The site posed a problem of mixed chemistry: how to cover an exposed tryptophan and isoleucine while satisfying the charged groups around them. It lay on the molybdopterin cofactor biosynthesis MoaD-related C-terminal domain-containing protein of Anaerolineae, where Trp13, Glu16 and Glu17 sat in helix, Ile26, Arg30 and Lys42 in strands, and Glu28 and Gly29 in a loop. The binder was a 126-residue nanobody, numbered sequentially along its chain. All structures and binding effects described here were computed, not measured.

Target sequence: MRVEREIHGVPAWLLEEYLQSLGGEIGEGRIHGRGWEAWIEKIAPYRIGSLSVGRVRLTLEGDPVEIEQILDKLAWKTLRGGG

Starting nanobody: QVQLVESGGGLVQAGGSLRLSCAVSGRTSDLEASGWFRQAPGKEREFVAGILLEIGKTYVADSAKGRFTISRDNAKNSVYLQMDSLKPEDTALYYCAAAETDSIAGMLLEETYDYWGQGTQVTVSS

Predicted starting complex, target first:
Amino acid sequence: MRVEREIHGVPAWLLEEYLQSLGGEIGEGRIHGRGWEAWIEKIAPYRIGSLSVGRVRLTLEGDPVEIEQILDKLAWKTLRGGG
Amino acid sequence: QVQLVESGGGLVQAGGSLRLSCAVSGRTSDLEASGWFRQAPGKEREFVAGILLEIGKTYVADSAKGRFTISRDNAKNSVYLQMDSLKPEDTALYYCAAAETDSIAGMLLEETYDYWGQGTQVTVSS
Repeated sequence: MRVEREIHGVPAWLLEEYLQSLGGEIGEGRIHGRGWEAWIEKIAPYRIGSLSVGRVRLTLEGDPVEIEQILDKLAWKTLRGGG
Repeated sequence: QVQLVESGGGLVQAGGSLRLSCAVSGRTSDLEASGWFRQAPGKEREFVAGILLEIGKTYVADSAKGRFTISRDNAKNSVYLQMDSLKPEDTALYYCAAAETDSIAGMLLEETYDYWGQGTQVTVSS
């Protein structure tokens, strides 16, 4: 199973810290967990008035059950103003 | 345009220490990470350590953990690699590199880095 998400207003290193807190380990340019792996690509930012908002694309690949659990936990940390 | 110049390499006995320096000059405003890579004779270039320049967060390869420390001095536009407890297998040409990424995982990949130094030789005798 492979899913992609655009995440706004969170720098790549912070998202990586979240993934590590969920059991991920950094290696080979990716983050590897039990039954899943992730990687992050920086996307061109967008503007809201005078503010520039950073964007990243998170890709998760692996076991569907593990990916859904990761996405649920990430939504809690990122959508509720994690950071 | 960005230029990187390494210094501090040399010959040292096993168990010794060296401090490598990387002077970064030019248009540095977009740089977000710097890293050290090394290449031993007959081997592929490998990641050693990286640092996110703004926040100072670091990552060190397993082969160097506990022995090597990366740091930076943003006022001097410089990055340092302190190498302690050196072993003969640390013998290599050491490169400083810089990138516009703020990804920790991305720092491990050669293709992430747009700017490279010429390298400084470190030789560890037994």

At the outset, the nanobody's Leu52 and Ile55 in CDR2, with Asp102 and Ile104 in CDR3, lay against target Trp13. Its Ser103 and the backbone of residues 104 and 105 hydrogen-bonded to target Glu16, while its Lys57 and Glu32 formed salt bridges with target Glu17 and Lys42, respectively. Each variant was built on and compared with the reference, meaning the best design up to that point.

## Variant 1: T101D and D114N

T101D with D114N gave essentially no predicted change from the reference. Neither CDR3 position had held a steady contact, and Asn114 made none. The new Asp101 only grazed target Lys42, so their opposite charges formed no salt bridge. Neither mutation was kept.

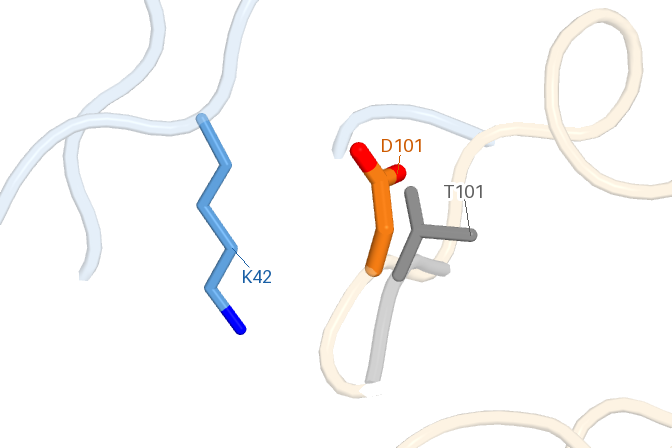
T101D near target Lys42, with the old side chain in gray, the new one in orange and target residues in blue. The close-ups each come from a single predicted structure, whose polar contacts are dashed; the text follows the consensus of the predictions, so the two can differ.

## Variant 2: D102S and I104Y

Relative to the reference, D102S with I104Y was predicted to be far worse. No reliable bound structure emerged. Asp102 had packed on target Trp13 and hydrogen-bonded to it backbone to backbone, while Ile104 had bridged target Trp13 and Ile26. Tyrosine may have been too bulky there, but the serine could also have contributed.

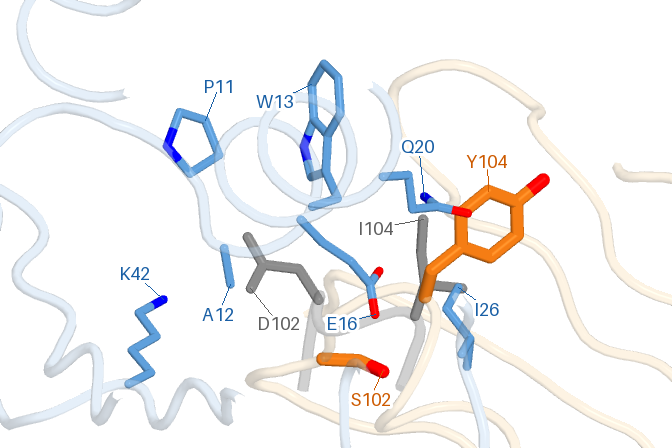
I104Y and D102S among target residues including Trp13, Glu16 and Ile26.

## Variant 3: D114N

Variant D114N behaved in the model much like the reference and was not adopted. Residue 114 of CDR3 had no steady contact as either acid or amide, which probably explained why its charge mattered little.

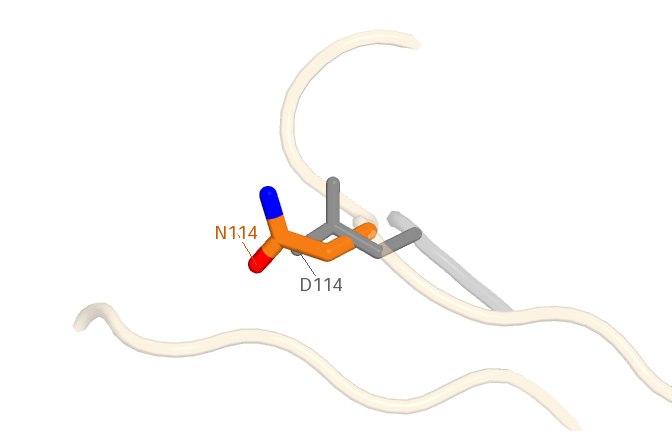
D114N, with no target residue close enough to be drawn.

## Variant 4: S103K and L108F

S103K with L108F produced a large predicted regression. The complex could not be modelled with confidence. In CDR3, Ser103 had hydrogen-bonded to target Glu16, and Leu108 had rested on target Ile26 and Gly27. Although lysine complements glutamate in charge, it may have been too long to replace a small hydroxyl donor; the larger phenylalanine was equally suspect.

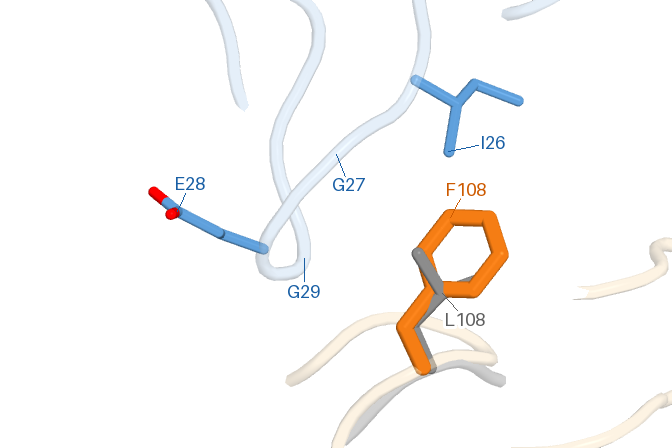
L108F laid onto the earlier design's pose, beside target Ile26, Gly27, Glu28 and Gly29.

## Variant 5: L52R and I104V

Against the reference, L52R with I104V was computed to be much worse. It yielded no dependable pose. Both original side chains had packed on target Trp13, so the pair put a long cation on the CDR2 side of the ring and removed a carbon on the CDR3 side. This variant alone could not separate the effects.

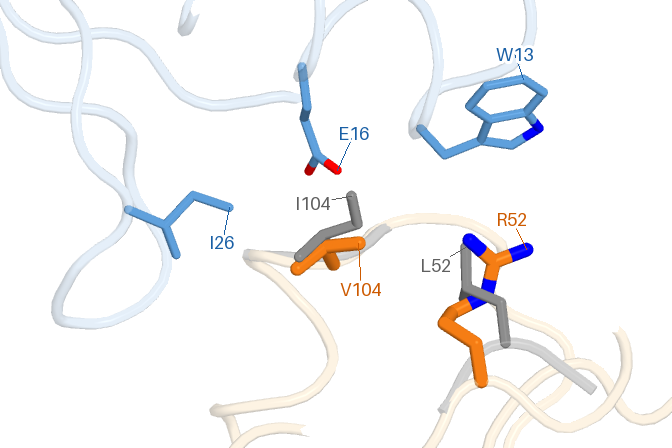
I104V and L52R with target Trp13, Glu16 and Ile26.

## Variant 6: A33S and A99D

The variant carrying A33S and A99D behaved as a predicted equivalent of the reference, which stayed in place. Neither position, in CDR1 and CDR3 respectively, engaged the target steadily before or after, so the added polar groups apparently had nothing there to recognize.

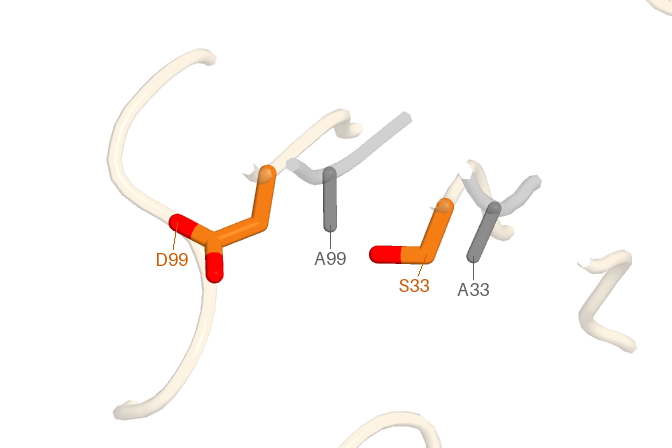
A33S and A99D, with no target residue within drawing range.

## Variant 7: I104V and D114N

I104V with D114N brought a predicted improvement and became the reference. Val104 kept the backbone hydrogen bond to target Glu16 and the packing on target Ile26, but gave up isoleucine's contact with target Trp13. Since D114N alone had been neutral, valine was the likely cause, perhaps through an easier fit; no new contact explained the gain. In hindsight, this pointed to L52R as the liability in variant 5.

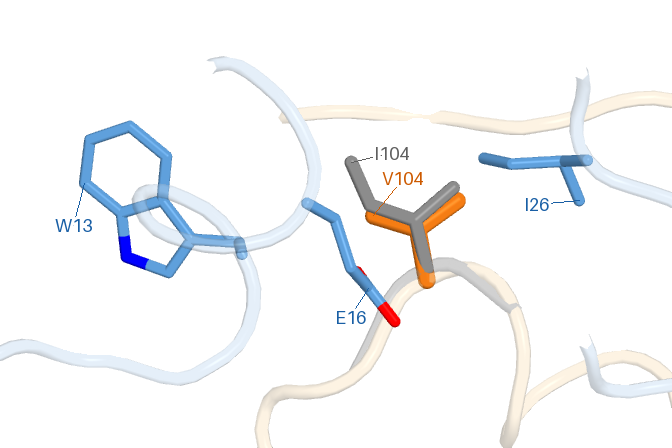
I104V beside target Trp13, Glu16 and Ile26.

## Variant 8: I55D and V104R

Compared with the reference, I55D with V104R was predicted to bind far more weakly. No credible complex was obtained. Ile55 had covered target Trp13, and Val104 had touched target Ile26. Charged groups are costly to strip of water, and either replacement could have been unsuited to these nonpolar surfaces.

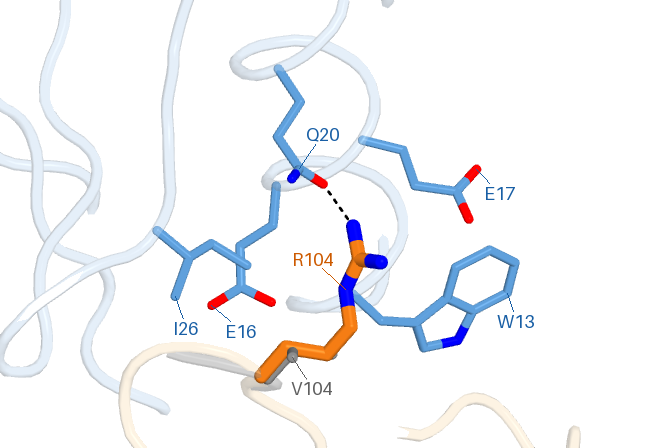
V104R among target Trp13, Glu16, Glu17, Gln20 and Ile26.

## Variant 9: E32L

Variant E32L was modelled as about equal to the reference and was not retained. The CDR1 salt bridge to target Lys42 gave way to leucine packing on the same residue. Lysine offers a hydrocarbon stem as well as a charged tip, and either kind of contact seemed to serve.

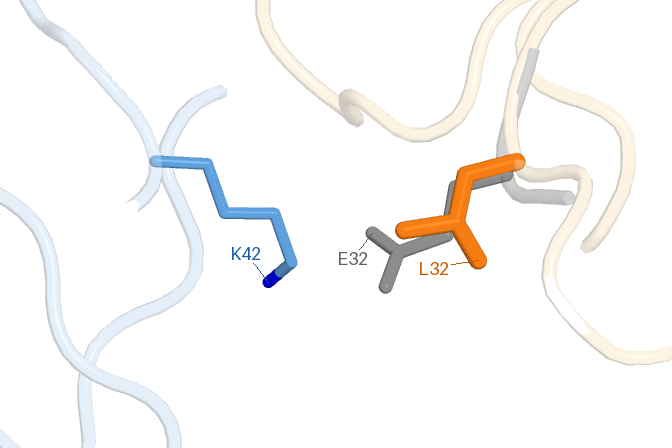
E32L next to target Lys42.

## Variant 10: I55M and K57Q

I55M with K57Q caused a predicted regression from the reference. In CDR2, Met55 still packed on target Trp13, but Gln57 merely brushed target Trp13 and Glu17, and lysine's salt bridge to the latter was gone. The lost charge pair was a plausible cause, although methionine's greater flexibility could also have carried a cost.

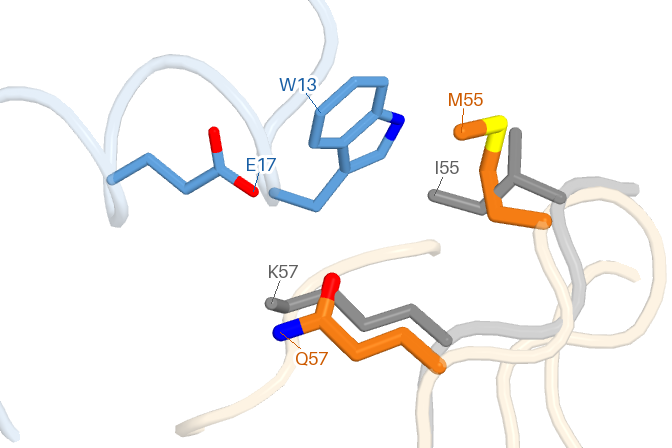
K57Q and I55M with target Trp13 and Glu17.

## Variant 11: T101S

Next to the reference, T101S was predicted to be equivalent and was set aside. Thr101 had made no steady contact, and serine only skimmed target Lys42. The binder's Ala105 gained packing on target Ile26, without evident benefit.

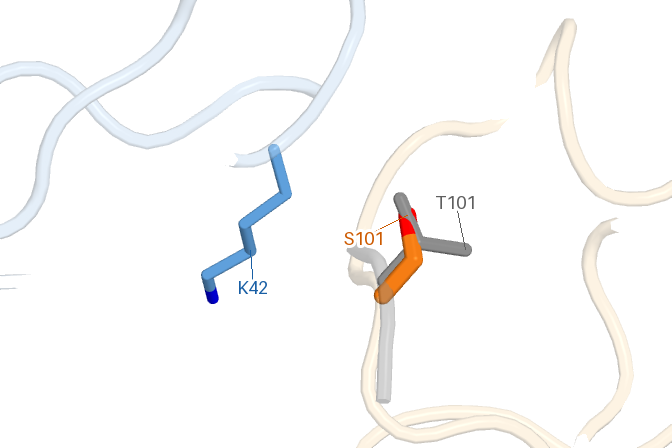
T101S near target Lys42.

## Variant 12: G106L

Variant G106L behaved as an improved binder in the model and became the reference. Gly106 in CDR3 had lightly touched target Glu16, and leucine made similarly faint contact with target Gly29 and Ile40. The neighboring Ala105, however, gained a backbone-to-backbone hydrogen bond with target Gly29. Replacing flexible glycine may therefore have helped by settling the loop more than by burying the new side chain.

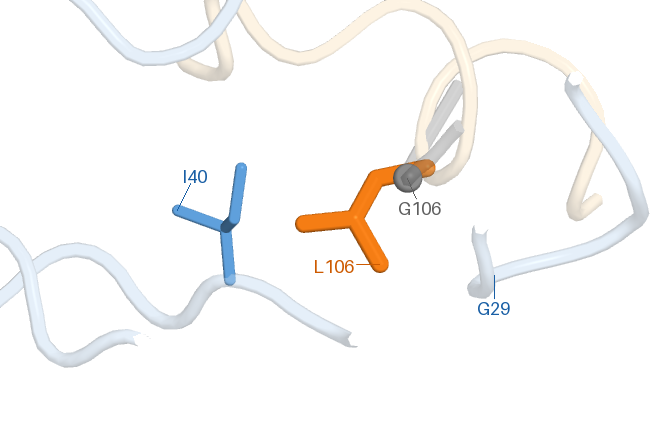
G106L beside target Gly29 and Ile40.

## Variant 13: I55M and L109Y

I55M with L109Y led to a large predicted loss. Met55 again stayed on target Trp13, whereas Tyr109 scarcely met target Glu28 and Gly29, on which leucine had packed. A flat, rigid ring may have fitted this loop poorly, though I55M was never tested alone and could have shared the responsibility.

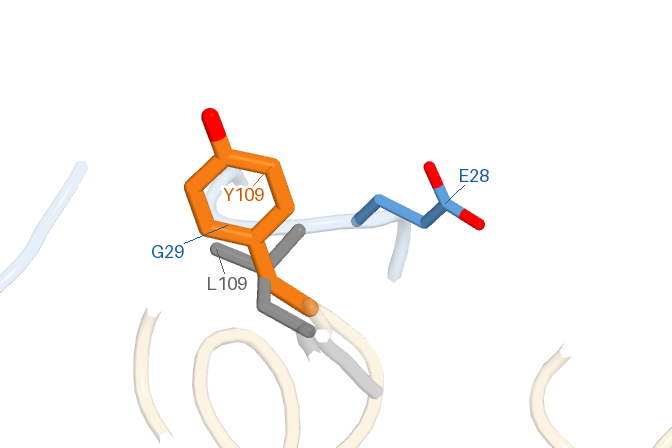
L109Y next to target Glu28 and Gly29.

## Variant 14: T112S

Relative to the reference, T112S was computed to be about the same and was not kept. This CDR3 position had no steady contact with either side chain, consistent with its methyl group being dispensable.

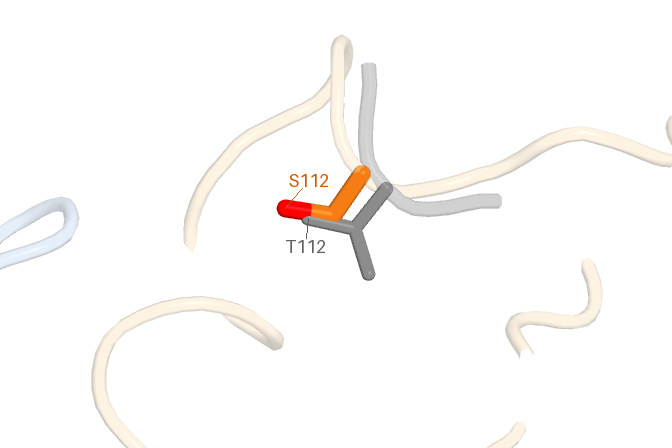
T112S, with no target residue near enough to appear.

## Variant 15: A105E and L109A

The variant with A105E and L109A behaved as a severely compromised binder in the prediction. Its placement on the target was uncertain. Ala105 had packed on target Gly29 and Arg30 while its backbone bonded to target Glu16 and Gly29. Glutamate would bring bulk and a like charge close to target Glu16, while alanine at 109 would shorten the side chain covering the target loop. Either could have been damaging.

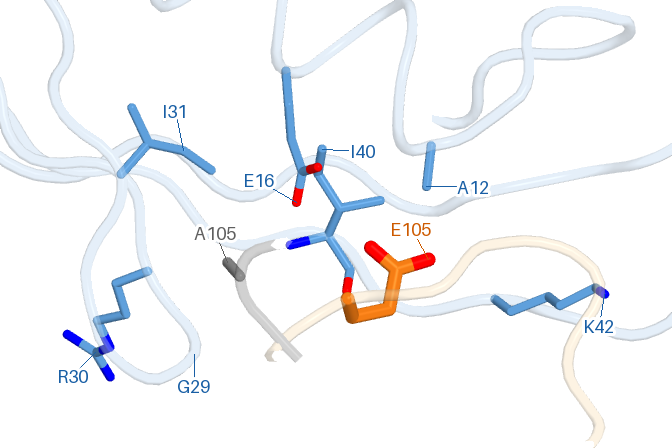
A105E laid onto the earlier design's pose, among target residues including Glu16, Gly29 and Arg30.

## Variant 16: V104S and L109P

V104S with L109P gave a steep predicted regression. No trustworthy pose was found. Serine would offer target Ile26 less nonpolar surface than valine had, and proline could have distorted CDR3 where leucine had met target Glu28 and Gly29. Their contributions remained unresolved.

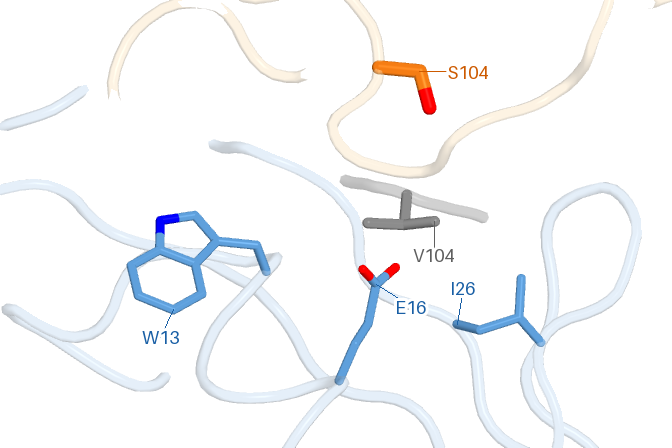
V104S laid onto the earlier design's pose, with target Trp13, Glu16 and Ile26.

## Variant 17: S34G

Against the reference, S34G was predicted to make little difference and was not carried forward. Neither serine nor glycine at this CDR1 position made steady contact with the target.

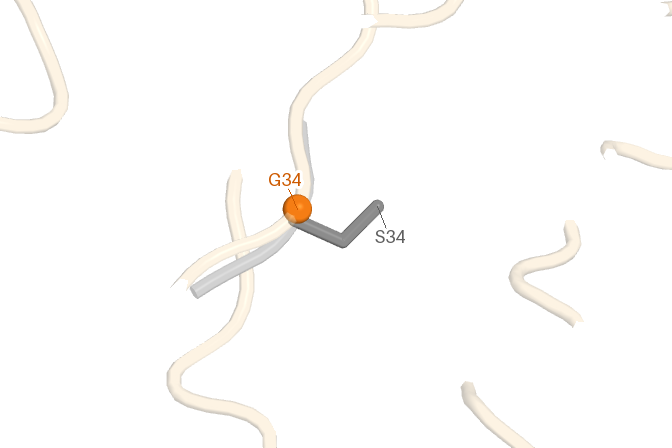
S34G, with no target residue close enough to be shown.

## Variant 18: A99L and T101D

The variant combining A99L and T101D was modelled as an improved binder and became the reference. Leu99, like alanine, made no steady contact, and Asp101 only grazed target Ala12 and Lys42. The binder's Val104 gained packing on target Trp13, but its Tyr59 left target Ile26, and its Ala105 lost the hydrogen bond to target Gly29 and packing on target Arg30.

These exchanges did not clearly explain the gain. T101D had shown no benefit in variant 1, hinting that Leu99 helped shape CDR3, but the background had changed and A99L was never isolated.

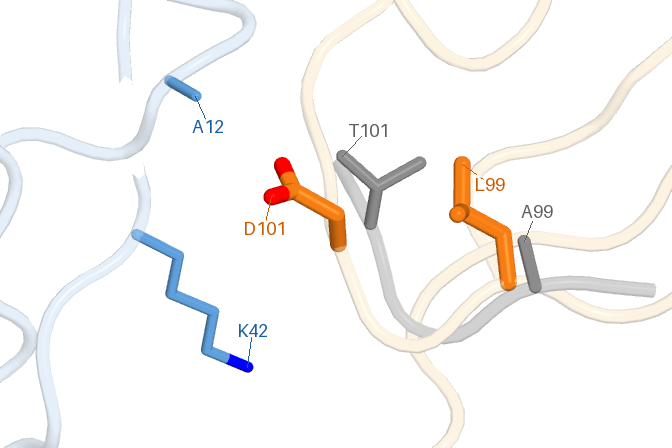
T101D and A99L with target Ala12 and Lys42.

## Variant 19: K57G and A105L

K57G with A105L resulted in a large predicted regression. Glycine forfeited Lys57's salt bridge to target Glu17 and its packing on target Trp13. Leu105 spread across target Glu16, Ile26, Gly29, Arg30 and Ile31, but lost alanine's backbone hydrogen bond to target Glu16, and the binder's Leu109 slipped off target Glu28. Broader packing apparently could not make up for these losses, although neither mutation could be blamed alone.

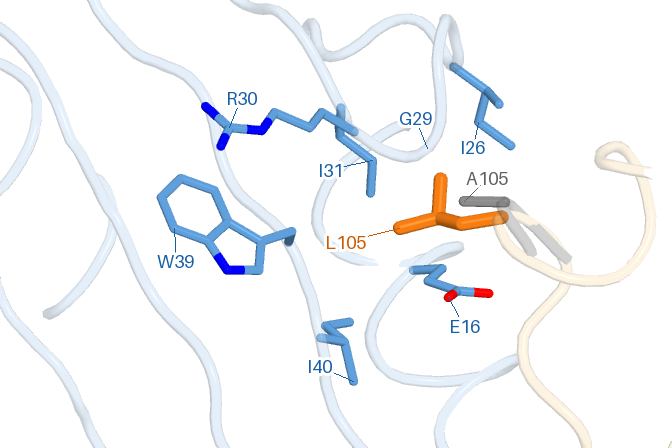
A105L among target residues including Glu16, Ile26, Gly29, Arg30 and Ile31.

## The resulting design and the site's preferences

The best design overall was variant 18, carrying A99L, T101D, I104V, G106L and D114N. It was predicted to bind far better than the starting nanobody, with a confidently modelled interface.

Final sequence: QVQLVESGGGLVQAGGSLRLSCAVSGRTSDLEASGWFRQAPGKEREFVAGILLEIGKTYVADSAKGRFTISRDNAKNSVYLQMDSLKPEDTALYYCAALEDDSVALMLLEETYNYWGQGTQVTVSS

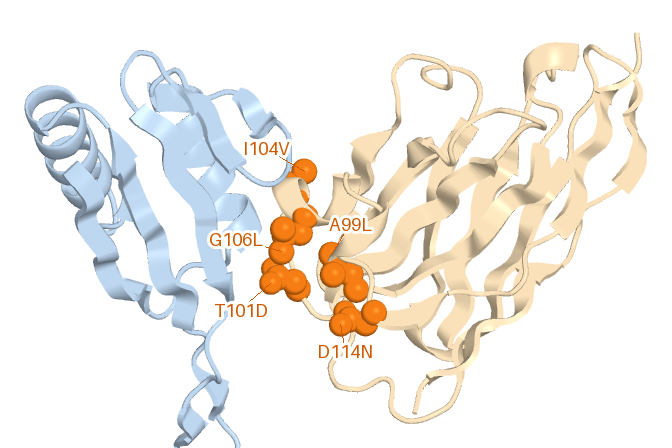
The whole final complex, with the target in pale blue, the binder in pale orange and side chains that differ from the start as orange spheres.

The predictions favored a nonpolar surround for target Trp13, supplied by the binder's Leu52, Ile55 and compact Val104, the last also reaching target Ile26. The binder's Asp102 lay against the same ring and hydrogen-bonded to the backbone of target Ala12 and Trp13. Target Glu16 was best served by small residues, through Ser103 and the backbone of Val104 and Ala105, and target Glu17 by the positive charge of Lys57.

Toward the target's Glu28 and Gly29 loop, the models favored leucine at binder position 109 and preferred leucine to glycine at 106. Leu99 and Asp101 were supported as a pair. Target Lys42, which also bonded to the backbone of the binder's Glu100, accepted either glutamate or leucine at 32, and binder positions 33, 34, 112 and 114 tolerated the changes tried.

The predictions argued against placing charge at binder positions 52, 55 or 104, enlarging residues 103 to 105, removing the charge at 57, or replacing Leu109. Because those changes all came in pairs, the individual warnings remained inferences.